# Replacements in a nanobody against a DUF952 protein

The target is a DUF952 domain-containing protein from Endogonaceae.

Target sequence: MPEPVPSPAHLFKIILPSPQLLKSSPGTVFPPAPLDVASGYIHFSTAAQTPVTAERFFADSSEIWVLKVRYAGEVKDKTRWEGVVHKEDGNAGIEYFPHVYGDFRMKDVSDVAKLTKNAQNVWVFPDGWLE

Starting nanobody binder, numbered sequentially along the chain: QVKLQESGGGLVQPGGSLRLSCASSVPISSLLYMGWYRQAPGKQRELVAGINKRGGTYYADSVKGRFTISRDDAKNTVFLQMNSLTTEDTAVYYCNALGRPGKTFVEYWGQGTQVTVSS

Computed backbone of the complex, before any changes:
Amino acid sequence: MPEPVPSPAHLFKIILPSPQLLKSSPGTVFPPAPLDVASGYIHFSTAAQTPVTAERFFADSSEIWVLKVRYAGEVKDKTRWEGVVHKEDGNAGIEYFPHVYGDFRMKDVSDVAKLTKNAQNVWVFPDGWLE
Amino acid sequence: QVKLQESGGGLVQPGGSLRLSCASSVPISSLLYMGWYRQAPGKQRELVAGINKRGGTYYADSVKGRFTISRDDAKNTVFLQMNSLTTEDTAVYYCNALGRPGKTFVEYWGQGTQVTVSS
């Protein structure tokens, strides 16, 4: 269904800090979060969706890490863009989220941002990093 | 309030087997997910296996082929069958569940059960 045009270069996954995961081999299967297991797919975000997800679901955390994942090859092949109905300013719409069905491996992680909140308690991303 | 009670831990020799059980105070059909985490001394807690309400499963690479998660809705219990155990499997094993009372996702945790693999 409606994958963005043009296709994004990356998808983003927010996790709690996991030093052992970053030291793991490239072939290591990413351990899904409880919600990922419950859903049967791994929840990812676009660059635009990532700050909203961080504020909505990680408000109580003192630190989060964001994995930047190449949207190519097996990751792209396993991705379904699935819609969630929403309203914005009185208009109904469908926002599509990237869901990865099956295993995702650490070799596809191209970068990691380690974030803490600013004085206004808001997650701050490095300039130009969400692309 | 969901309460989770683990049982079945203990001492076992390498190559041996154990079966862990996690009994839930609520119907497990009402939970989105149940699973097992483990924490070895000096390590972070890691997901070992999970099962969702549709029967879909996840296993960590380190346990695939040796561990099997299953559920019995009539008994409100999730099981972890652990075969071919090695010393690397020594850890406290925690039952974990995900529910959604109202609008918020809530994780529930058991007290933990010790598994020790030692000659």

All structures and binding effects here are model predictions, and experiments might show otherwise.

## Trial 1

Q: Hypothetically, would Y33D+G50L+Y58S make this binder worse or better at binding the target?

A: Much worse, by prediction. In the parent sequence, Y33 in CDR1 rests against the target's helical P34, V37 and A38. In CDR2, Y58 covers target P32 and V37, while G50 grazes V37. The variant cannot be placed reliably. Losing both rings from this nonpolar patch is a plausible cause, but the replacements cannot be judged separately.

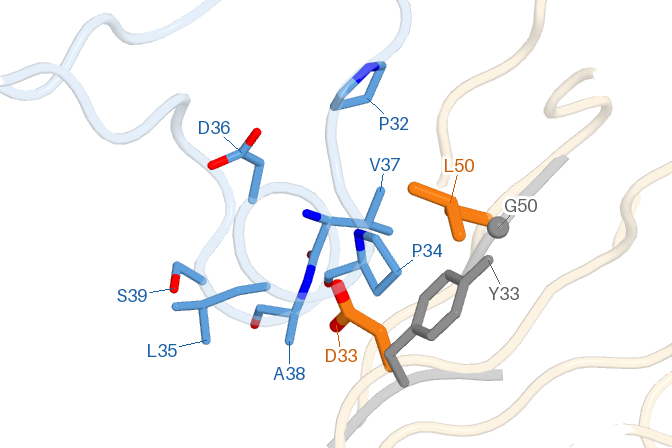
Y33D+G50L overlaid on the parent pose near target P34, V37 and A38, with old side chains gray, new ones orange and target residues blue. In every panel, a dashed line is a polar contact in that particular model; the discussion ignores those that don't recur across predictions.

## Trial 2

Q: Would G99R be preferred over the parent sequence for engaging the target?

A: Yes, it is predicted to bind better and is carried forward. Neither glycine nor arginine at this CDR3 position touches the target consistently, so contacts do not explain the gain. Replacing glycine may restrict the loop's flexibility.

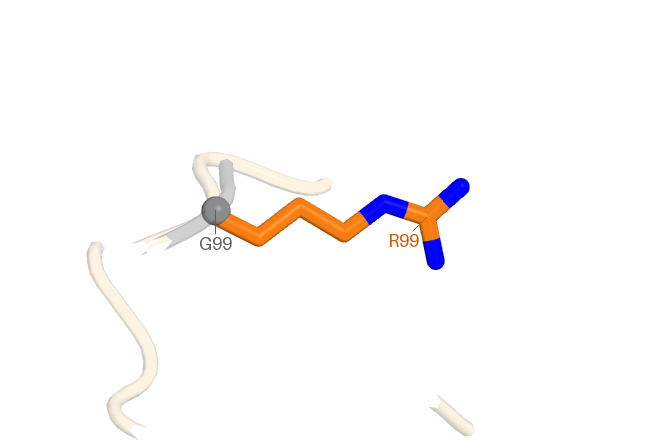
G99R, with no target residue close enough to draw.

## Trial 3

Q: Is P101I a gain, a loss or neutral for binding?

A: A predicted gain, and it joins the parent sequence. This CDR3 position makes no lasting target contact before or after. Elsewhere, the binder's framework Q44 regains the packing against target P19 that it had at the start, though any link to the gain is uncertain.

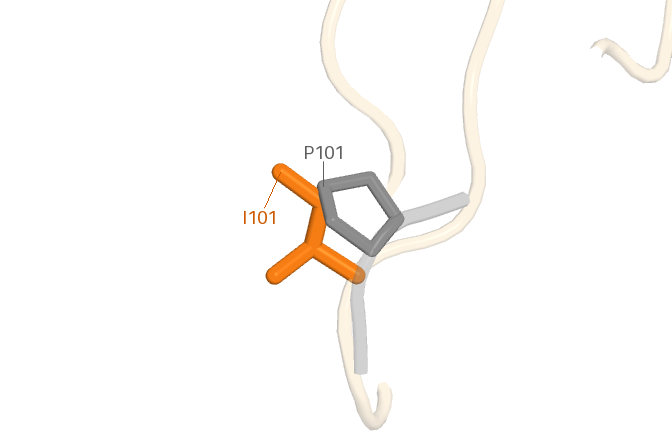
P101I, with no target residue near enough to show.

## Trial 4

Q: Would Y33I weaken or strengthen binding?

A: It weakens predicted binding sharply. The binder's Y33 lies against target P34, V37 and A38, but with isoleucine no dependable complex emerges. Hydrophobicity alone seems insufficient, perhaps because a branched chain cannot cover this helix as a broad ring does.

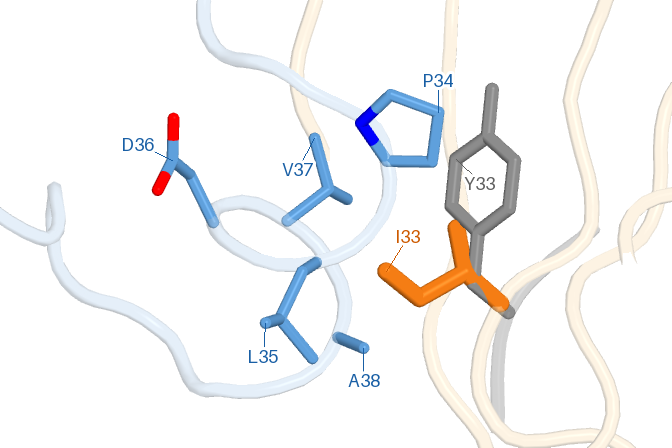
Y33I superimposed on the parent pose beside target P34, V37 and A38.

## Trial 5

Q: Would Y33F+G50N+Y58T be favored over the parent sequence?

A: No, the parent is expected to bind far better. The variant's placement is uncertain, so its contacts are unknown. Phenylalanine keeps a ring at binder position 33, asparagine adds polar bulk near target V37, and threonine removes the ring over target P32 and V37. Blame cannot be assigned to any one.

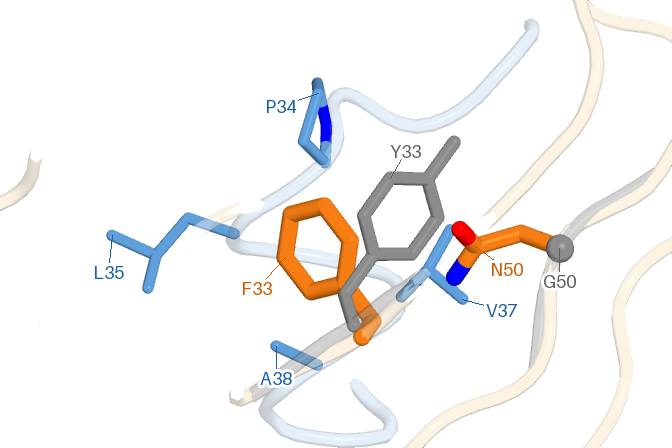
Y33F+G50N laid onto the parent pose near target P34, V37 and A38.

## Trial 6

Q: Does N52A count as a gain, a loss or neutral?

A: A large predicted loss. The binder's N52, in CDR2, hydrogen-bonds to the backbone of target V37 and leans on A38. Alanine's side chain cannot form that bond, which may be why the model finds no convincing binding position.

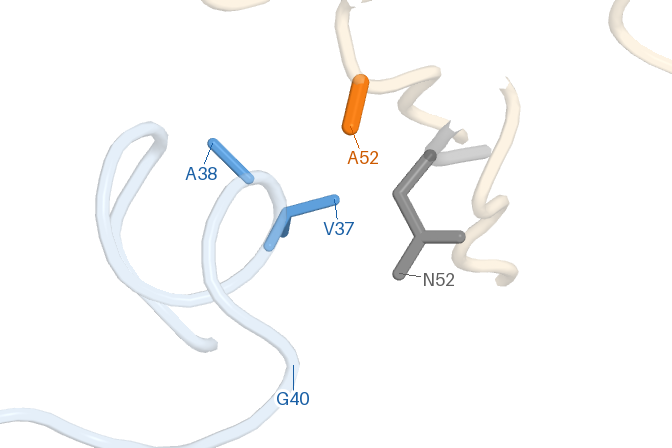
N52A beside target V37, A38 and G40.

## Trial 7

Q: Would L32I+Y33H+Y58V make binding worse or better?

A: Far worse, in the model. The binder's L32 only brushes target A38, whereas Y33 and Y58 both press on the patch around target V37. The variant has no trustworthy pose. Histidine's smaller, more polar ring and valine's short reach are both suspects, though neither is isolated here.

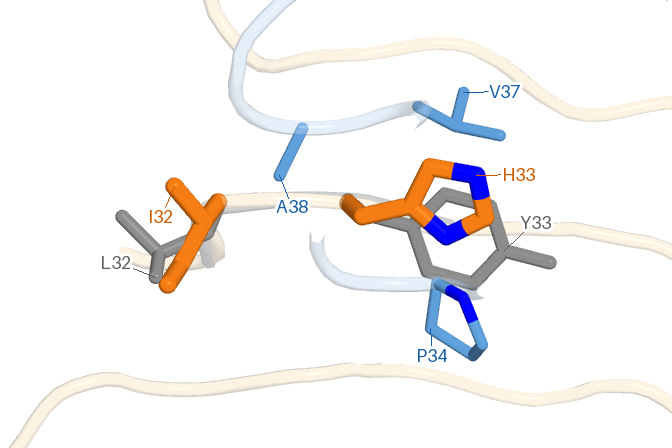
Y33H+L32I overlaid on the parent pose near target P34, V37 and A38.

## Trial 8

Q: Would R54Y engage the target better than the parent sequence?

A: No, the parent is predicted to bind better. The binder's R54, in CDR2, hydrogen-bonds to the backbone of target A38 and S39, while tyrosine makes no persistent contact. Arginine's long, flexible hydrogen-bond donor probably suits the carbonyls exposed where this helix ends.

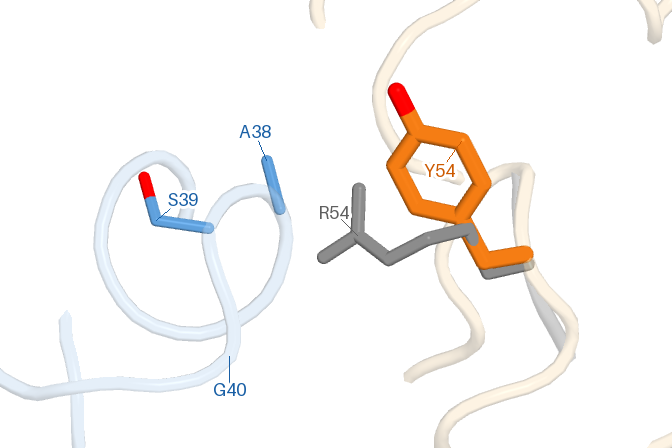
R54Y near target A38, S39 and G40.

## Trial 9

Q: How should Y58Q be labelled: gain, loss or neutral?

A: A large computed loss. The binder's Y58 spans target P32, in a loop, and V37, in the helix; with glutamine the complex is poorly defined. A flexible polar chain probably cannot replace a flat ring against these nonpolar residues.

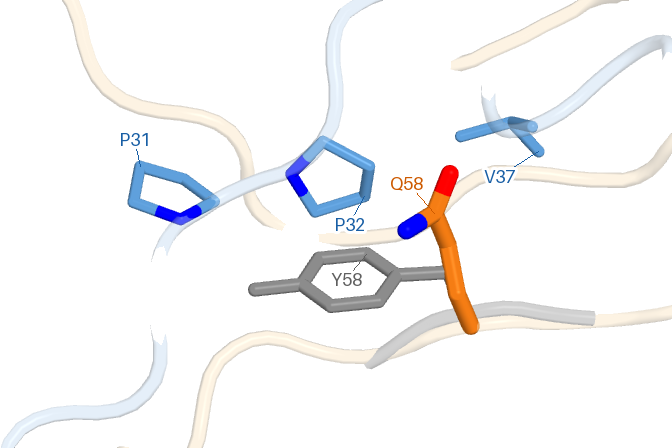
Y58Q placed on the parent pose beside target P31, P32 and V37.

## Trial 10

Q: Hypothetically, would Y58V hurt binding or help it?

A: It hurts predicted binding badly, leaving no reliable arrangement. Valine is nonpolar, but probably too short to bridge target P32 and V37 as tyrosine does. Together with Y58Q, this suggests that the ring's size and shape matter.

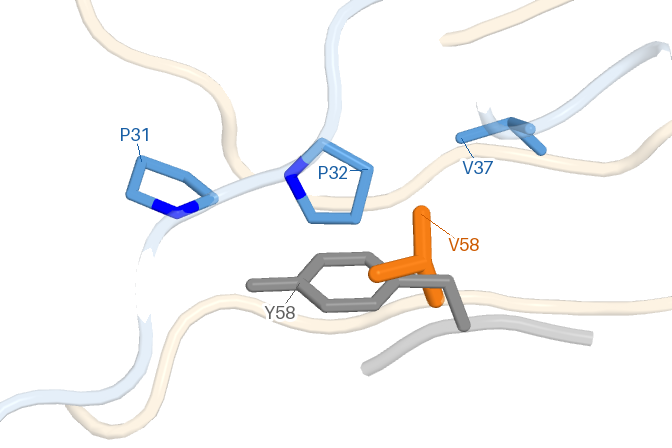
Y58V near target P31, P32 and V37.

## Trial 11

Q: Would L32R+Y58N+F105Y be preferred over the parent sequence?

A: No, the parent is modelled as binding much better, and the variant cannot be positioned with confidence. Arginine brings charge near target A38, and tyrosine adds a hydroxyl where the binder's F105, in CDR3, meets target L35 and F57. Losing the binder's Y58 ring could suffice to explain the result, so the other replacements remain unjudged.

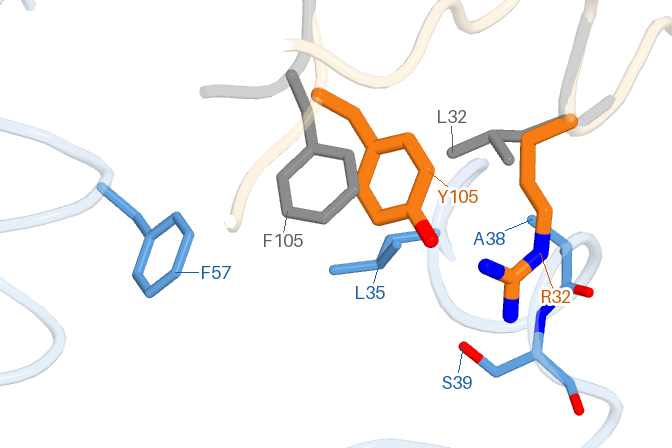
F105Y+L32R superimposed on the parent pose near target L35, A38, S39 and F57.

## Trial 12

Q: Is L98T a gain, a loss or neutral?

A: A large predicted loss. The binder's L98, in CDR3, nestles against target P34 and L35, while the threonine variant has no credible docking position. A shorter, more polar side chain likely leaves this hydrophobic surface poorly covered.

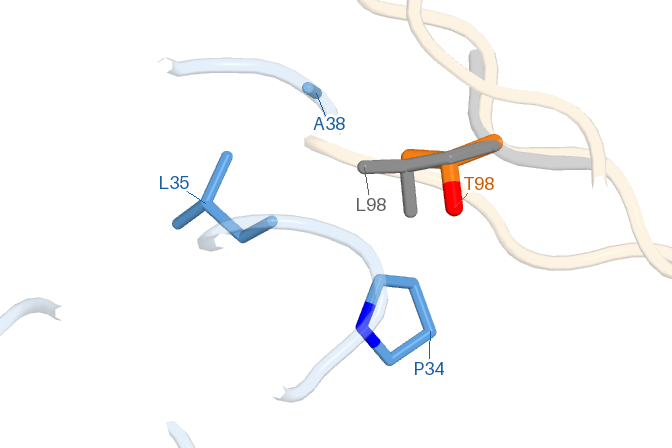
L98T laid onto the parent pose beside target P34, L35 and A38.

## Trial 13

Q: Would E107D leave the binder worse or better at binding?

A: Much worse, according to the prediction, with no well-defined complex. The binder's E107, in CDR3, only skims target P34, and aspartate keeps its charge while shortening the chain. So faint a contact does not explain so large an effect.

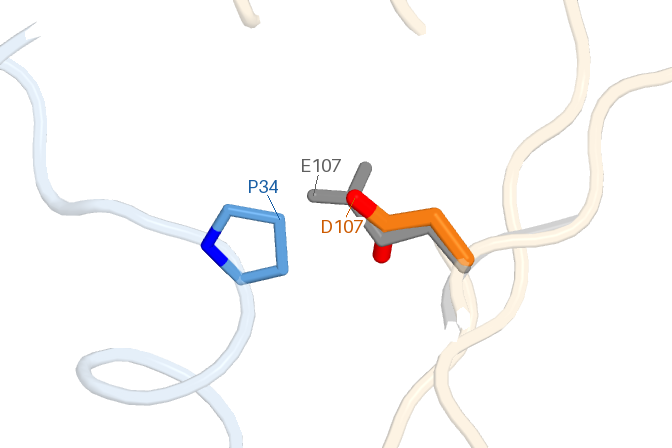
E107D overlaid on the parent pose near target P34.

## Trial 14

Q: Would N52S be chosen over the parent sequence?

A: No, the parent is expected to bind far better, and the variant's pose is unreliable. Serine can hydrogen-bond, but may be too short to reach the backbone of target V37 or rest on A38. As with N52A, the binder seems to miss the asparagine amide.

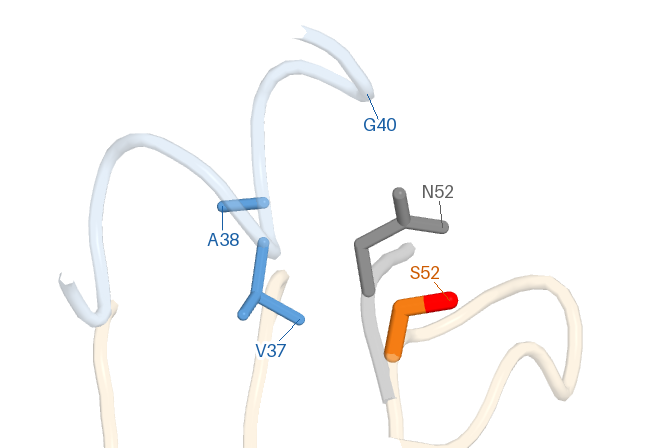
N52S beside target V37, A38 and G40.

## Trial 15

Q: Does Y33F+G55N+V106P rate as a gain, a loss or neutral?

A: A predicted gain, and all three replacements are carried forward. The binder's F33 keeps the packing against target P34 and V37 but loses that with A38, so the tyrosine hydroxyl appears dispensable here. Binder positions 55 in CDR2 and 106 in CDR3 have no regular target contact before or after. Contacts do not explain the gain, and no single replacement can be credited.

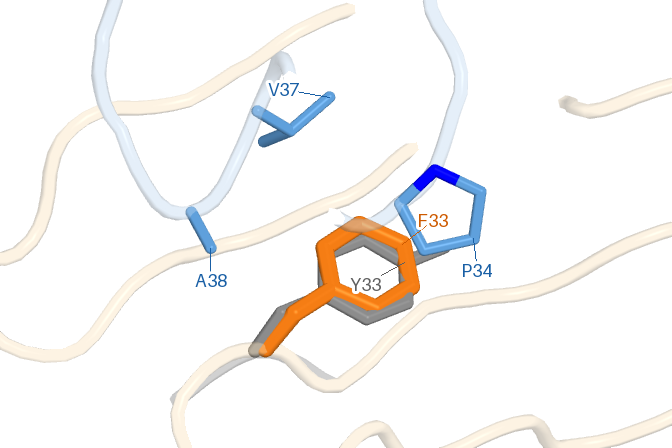
Y33F beside target P34, V37 and A38.

## Trial 16

Q: Hypothetically, would G50I make binding worse or better?

A: Far worse, by prediction. The binder's G50 lightly touches target V37, and with isoleucine the model settles on no dependable pose. There may be little room for a side chain here, which also fits the losses in variants containing G50L and G50N.

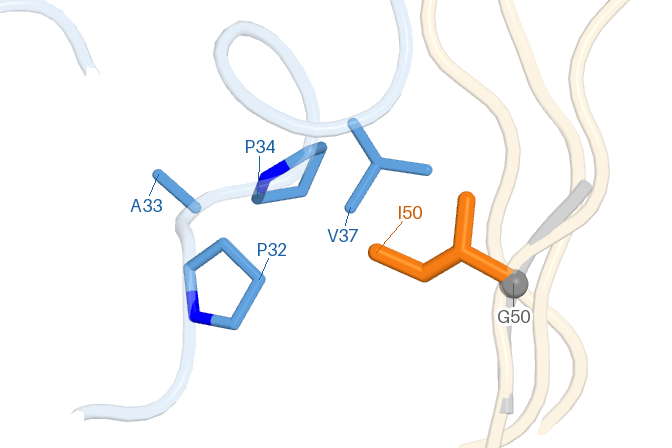
G50I placed on the parent pose near target P32, A33, P34 and V37.

## What the predictions favor

The best design carries Y33F+G55N+G99R+P101I+V106P. It is predicted to bind far better than the starting design, with a confidently modelled interface.

Final sequence: QVKLQESGGGLVQPGGSLRLSCASSVPISSLLFMGWYRQAPGKQRELVAGINKRNGTYYADSVKGRFTISRDDAKNTVFLQMNSLTTEDTAVYYCNALRRIGKTFPEYWGQGTQVTVSS

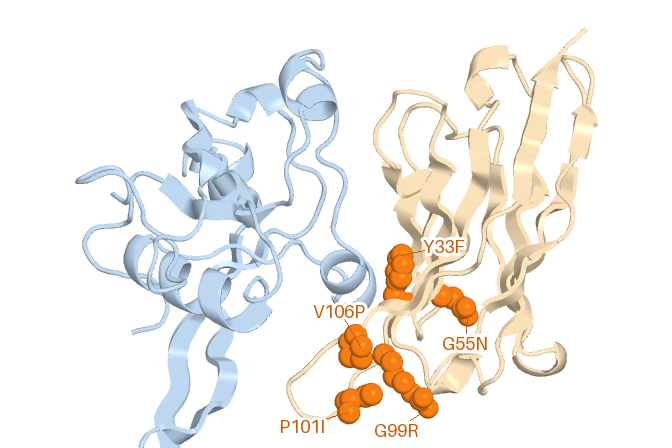
The whole final complex, with the target pale blue, the binder pale orange and side chains that differ from the start as orange spheres.

The predictions favor nonpolar cover for the target's P32, P34, L35 and V37. On the binder, that means phenylalanine or tyrosine at 33, tyrosine at 58 and leucine at 98. The binder's F105 extends this cover to target F57, though it is never replaced alone.

At the end of the target helix, they favor hydrogen-bond donors with enough reach: binder N52 for the backbone of V37, and binder R54 for that of A38 and S39. The framework also takes part, untested by replacement. Its Q44 hydrogen-bonds to target P17 and Q20, while its K43 and D61 rest against target Q20 and V29, respectively.

The predictions argue against giving up the binder's rings at 33 and 58, shortening its N52, L98 or E107, exchanging R54 for tyrosine, or adding bulk at G50. Every predicted gain preserves the core interface and includes a CDR3 replacement that makes no consistent contact with the target.